Side-chain changes in a minibinder modelled against a Paracoccaceae thioesterase

The surface covered by the binder ran from the N-terminus of the target, a thioesterase from a Paracoccaceae bacterium, across two helical segments and the proline-containing loop between them, to an adjoining strand. All structures were computed, and every statement about binding is a prediction drawn from a modelled interface rather than a measurement.

Target sequence: MNDASMILDLDAIRHLTGLETMQAIVDGSLPPAPIATTMNFWMVSVGDGEAVFEGAPGPAFRNPTGAIHGGWYGAIMDSVLGVAVHTKMGAGQAYTTLEYKVNITRAIPVGMQVRAIGTTSHVGRSTAVAEAKLIGVEDGRLYATASTTCMVFAPNP

Starting binder sequence: SKLSPAEKKFVKDNPQIPQVLTAFGAKDKAEAERVLREYKELHGLITDEKLERGASLAEKYLAQQ

The 65-residue binder met this surface mainly through its second and third helices. Each round applied one change to the baseline, the best design up to that point, beginning with the starting sequence.

Round 1. H43L replaced binder His43, in the third helix, which hydrogen-bonded to the backbone of target Thr37 and packed against Asn40 and Phe61. The result was a large predicted loss, and the variant could not be placed reliably on the target. Leucine has no polar side-chain atoms, so the missing hydrogen bond was a plausible cause.

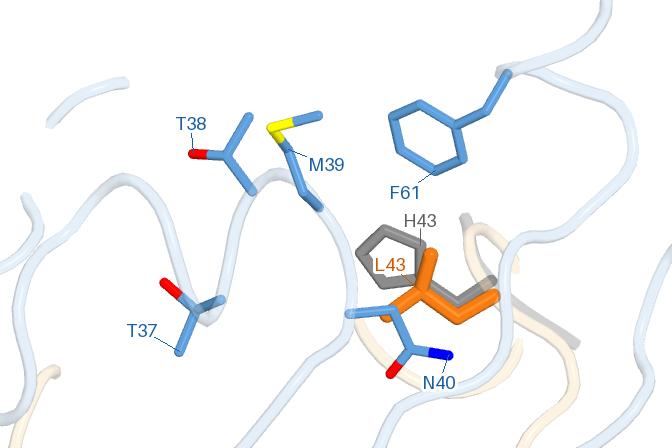
H43L overlaid on the baseline pose near target Thr37, Asn40 and Phe61, with the old side chain gray, the new one orange and target residues blue. Dashes in these pictures mark polar contacts in a single prediction; some don't hold up in repeat predictions, and the text doesn't count them.

Round 2. Binder Tyr39, also in the third helix, lay against target Met1 and Thr37 and hydrogen-bonded to Asn40 and the Thr37 backbone. Y39M was predicted to impair binding severely. No dependable complex emerged, perhaps because methionine supplies neither a rigid ring nor a hydroxyl.

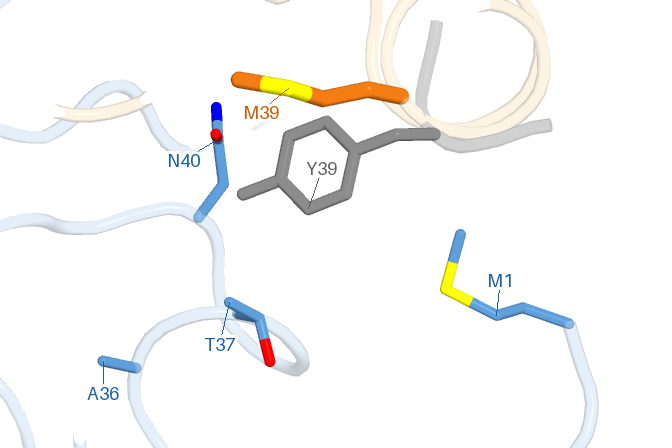
Y39M overlaid on the baseline pose, with target Met1, Thr37 and Asn40.

Round 3. H43S put serine in place of the binder histidine that spanned target Thr37, Asn40 and Phe61. It was predicted to be strongly deleterious, leaving the binding mode uncertain. Serine is polar but short; together with the leucine result, this suggested that the site required both reach and hydrogen bonding.

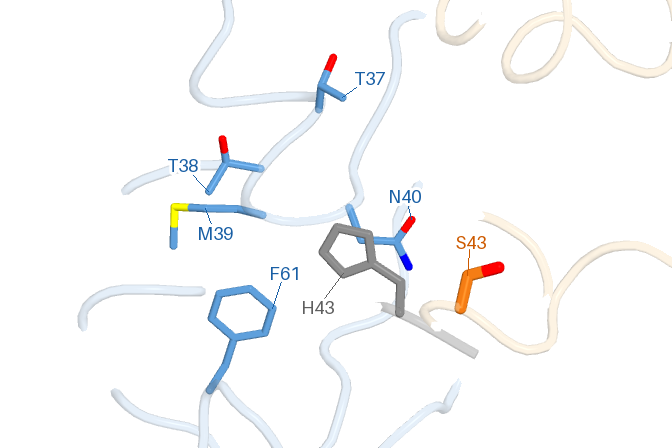
H43S beside target Thr37, Asn40 and Phe61.

Round 4. P18Y altered binder Pro18, which only grazed target Asp27 and Gly28 from the second helix. A large predicted loss followed, with no well-defined docking. The bulky ring may have crowded the target, or proline may have helped shape the binder helix.

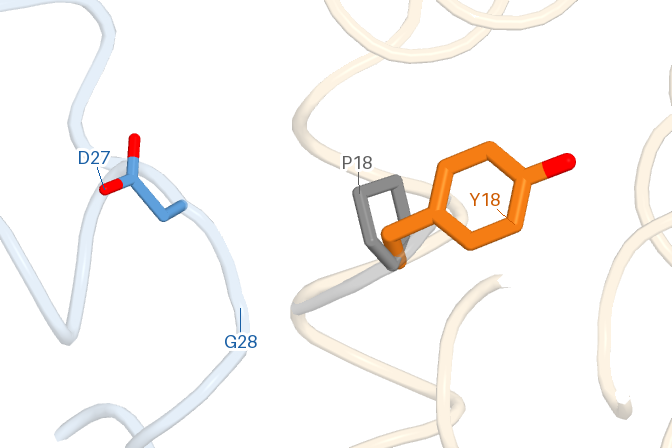
P18Y overlaid on the baseline pose, with target Asp27 and Gly28.

Round 5. F24W enlarged binder Phe24, a second-helix residue resting on target Met1, Ser5 and Thr37. The change was predicted to impair binding. Tryptophan packed on Thr37 and hydrogen-bonded to it, but no longer engaged Met1 or Ser5. Binder Gln16 also lost its bond to target Asn40, and binder Tyr39 its packing on Met1 and Thr37. The larger ring appeared to disturb more than its new bond repaid.

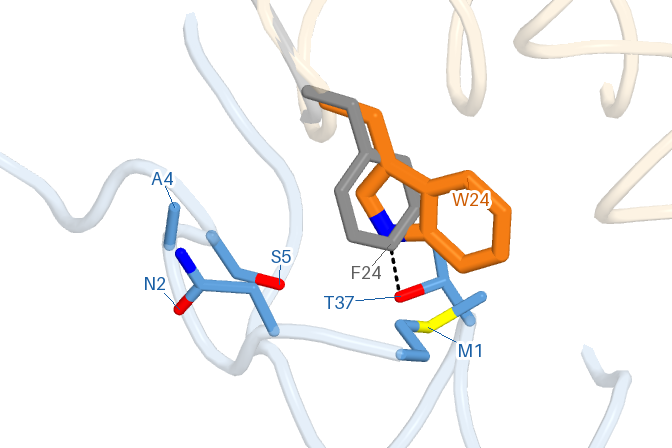
F24W among target Met1, Ser5 and Thr37.

Round 6. R53Q removed a positive charge from the binder's fourth helix, where Arg53 had no persistent contact with the target. The change was predicted to be highly deleterious, and the complex was not modelled with confidence. Interface contacts did not explain this result.

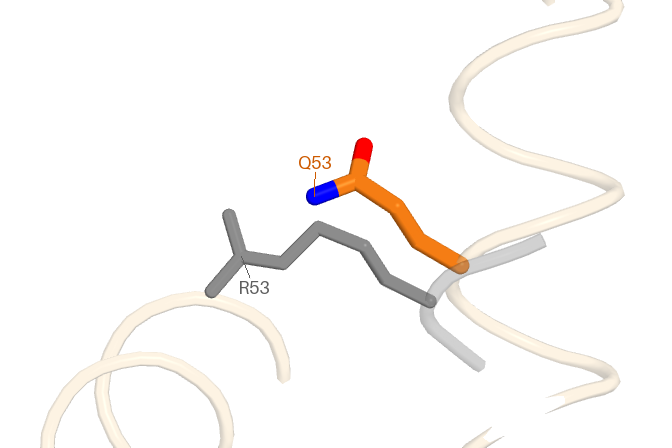
R53Q, with no target residue near enough to be drawn.

Round 7. Binder Ala23, in the second helix, sat against target Pro32 and shared a backbone-to-backbone hydrogen bond with Met6. A23W produced a large predicted loss. No trustworthy arrangement was found, probably because a space suited to a methyl group could not hold an indole.

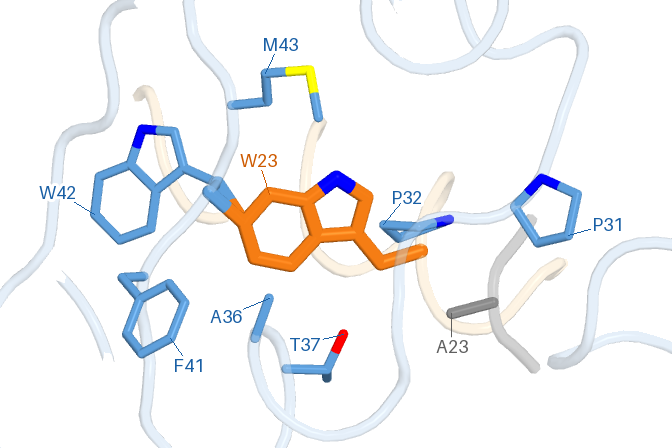
A23W near target Pro31, Pro32, Ala36 and Thr37.

Round 8. T22Q lengthened the neighbouring binder residue, Thr22, which hydrogen-bonded to the backbone of target Gly28 and packed on Gly28, Leu30 and Pro31. This was predicted to impair binding greatly, and the variant's placement was unresolved. Glutamine carries its polar group farther out, which may have spoiled a close fit to the loop.

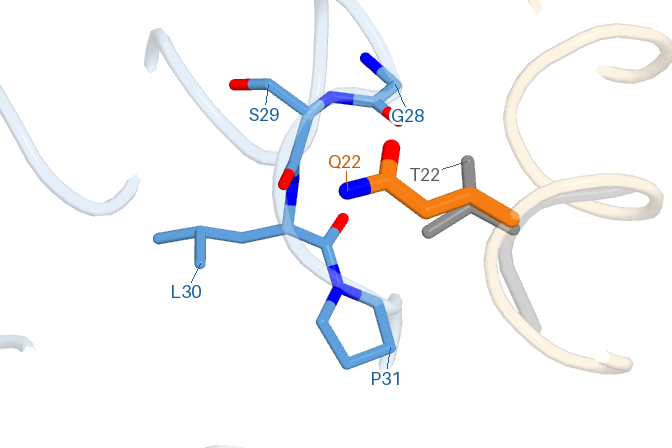
T22Q overlaid on the baseline pose, along target Gly28 to Pro31.

Round 9. F24T exchanged the binder ring lying on target Met1, Ser5 and Thr37 for a small polar group. The predicted loss was large, and no reliable complex was obtained. Threonine presumably covered too little of the patch; with tryptophan also disfavored, phenylalanine seemed the closest fit of those tried.

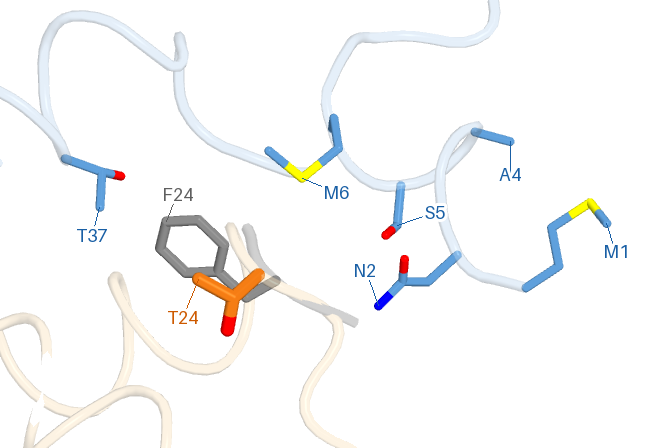
F24T with target Met1, Ser5 and Thr37.

Round 10. From the second helix, binder Gln19 hydrogen-bonded to the backbone of target Ile25, Val26 and Met43 and packed against Ile25 and Pro32. Q19M was predicted to be strongly deleterious. The docking became uncertain, plausibly because methionine offers similar length without the amide needed to satisfy those backbone groups.

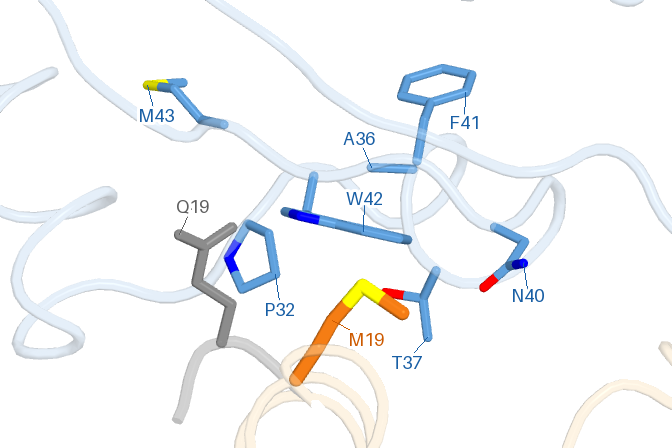
Q19M near target Pro32, Trp42 and Met43.

Round 11. Q16S shortened binder Gln16, a second-helix residue that bonded to target Asn40 and lay on Trp42. It was predicted to impair binding sharply and gave no convincing complex. Serine was probably too short to preserve either interaction.

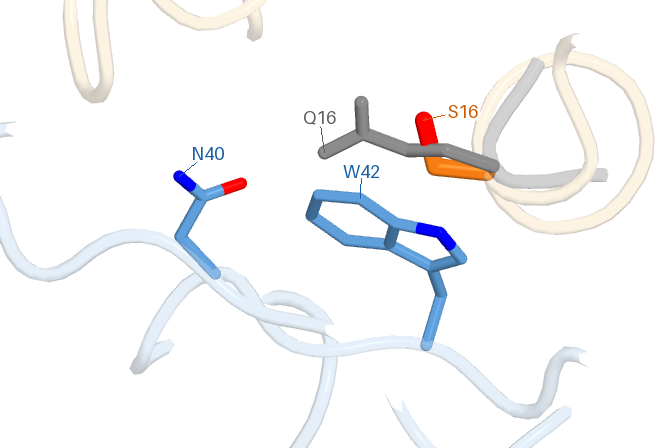
Q16S overlaid on the baseline pose, with target Asn40 and Trp42.

Round 12. Q19I introduced a branched hydrocarbon where the binder's amide had met the backbone of target Ile25, Val26 and Met43. A large predicted loss resulted, again without a settled binding mode. Like methionine, isoleucine could not replace the amide's hydrogen bonds, suggesting that hydrophobic packing alone was insufficient here.

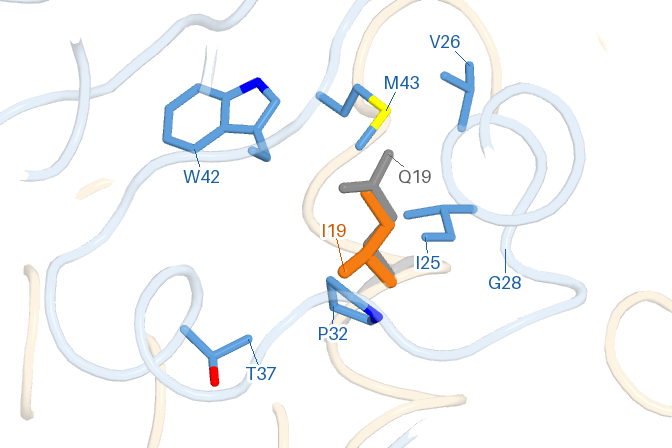
Q19I overlaid on the baseline pose, with target Ile25, Val26, Pro32 and Met43.

Round 13. L42Q placed a polar residue in the binder's third helix, where Leu42 had made no lasting target contact. It was predicted to improve binding and became the baseline. Gln42 merely brushed target Met1. Binder Phe24 gained packing on target Asp3 and Ala4 while leaving Ser5, Thr22 lost its contact with target Leu30, and Ala23 lost its backbone bond to target Met6. A resettling of the target's N-terminus may have contributed, although the contacts gave no clear explanation.

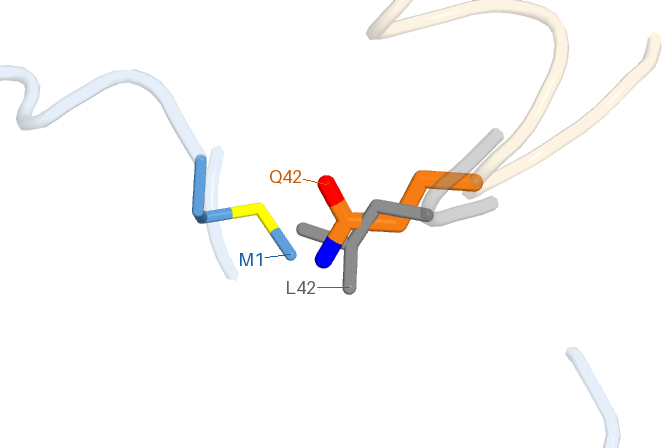
L42Q beside target Met1.

Round 14. V20H, made with Gln42 retained, changed binder Val20, a second-helix residue in marginal contact with target Thr37. The outcome was a large predicted loss, with no credible placement on the target. The larger, polar ring may have fitted poorly between the binder's helices and the target.

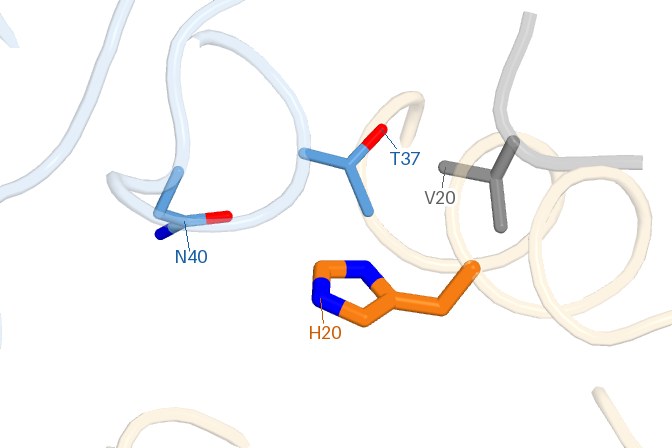
V20H near target Thr37 and Asn40.

Round 15. V20T swapped a methyl for a hydroxyl on the same binder valine at the edge of target Thr37. This too was predicted to be highly deleterious, and the complex was poorly defined. Since threonine matches valine in shape, polarity rather than bulk was the likelier common cause, possibly acting through the binder's own packing.

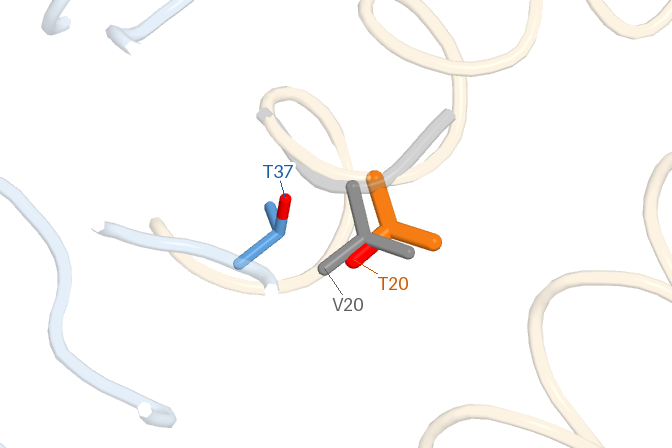
V20T overlaid on the baseline pose, with target Thr37.

Round 16. In the current baseline, binder Tyr39 packed on target Thr37 and Asn40 and hydrogen-bonded to Asn40. Y39R was predicted to impair binding substantially. Arginine kept the Asn40 bond and Thr37 packing and bonded to the Thr37 backbone, but it lost the packing on Asn40, and binder His43 lost its own bond to Thr37. Arginine may have displaced the histidine. As with methionine, a flexible chain seemed a poor substitute for the ring.

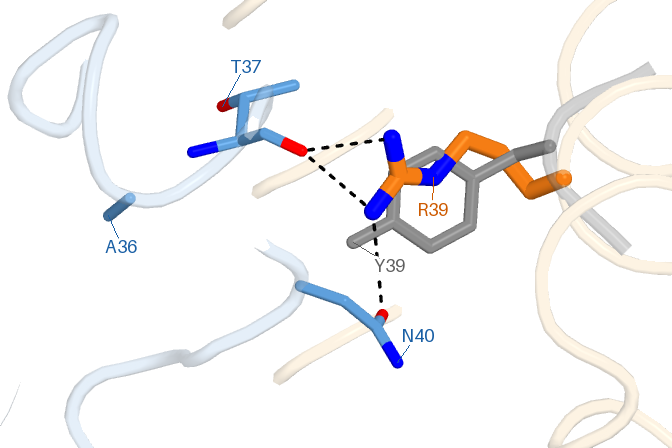
Y39R with target Ala36, Thr37 and Asn40.

Round 17. Y61L replaced binder Tyr61, in the fourth helix, which hydrogen-bonded to the backbone of target Asp27 and rested on Gly28. A predicted gain followed, and the change was kept. Leu61 made no sustained contact with the target, so no new interaction accounted for the gain. Leucine may have suited the binder helix better or eased crowding at the rim.

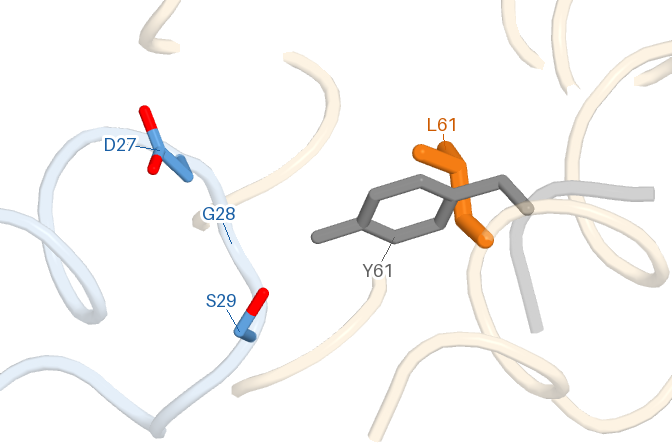
Y61L near target Asp27, Gly28 and Ser29.

The best design overall carried L42Q and Y61L. Its interface was modelled with confidence, and its predicted binding was far better than that of the starting design.

Final binder sequence: SKLSPAEKKFVKDNPQIPQVLTAFGAKDKAEAERVLREYKEQHGLITDEKLERGASLAEKLLAQQ

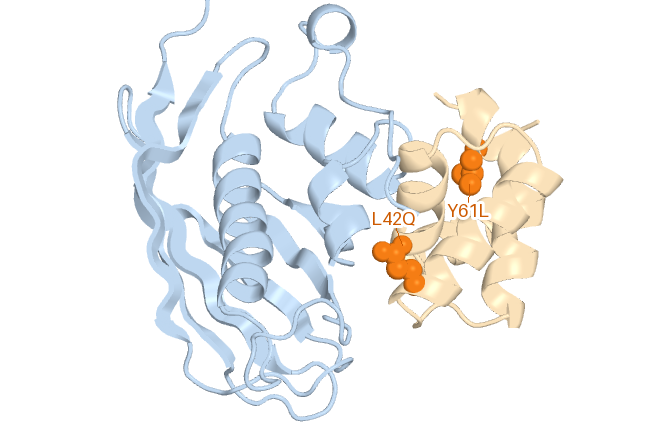
The final complex, with the target pale blue, the binder pale orange and the side chains that differ from the start as orange spheres.

The predictions favored a binder that met the target's exposed backbone with polar side chains of the right length. These were Gln19 for target Val26 and Met43, Thr22 for target Gly28, and His43 for target Thr37, while binder Gln16 reached target Asn40 and Trp42. Packing favored a small Ala23 against target Pro32, Phe24 over the target's N-terminus and Thr37, and Tyr39, whose ring covered target Met1, Thr37 and Asn40 and whose hydroxyl suited a bond to Asn40. Binder Glu38, Leu45 and Gln65 added contacts but were not varied.

The models disfavored hydrophobic replacements at binder positions 19 and 43, shortening at 16 or 43, added bulk at 18, 22, 23 or 24, loss of the ring at 24 or 39, and polarity at 20. Both predicted gains arose at the margin, from glutamine at 42 and leucine at 61. Sparse contact did not guarantee tolerance, however, since the predictions also favored keeping binder Pro18, Val20 and Arg53.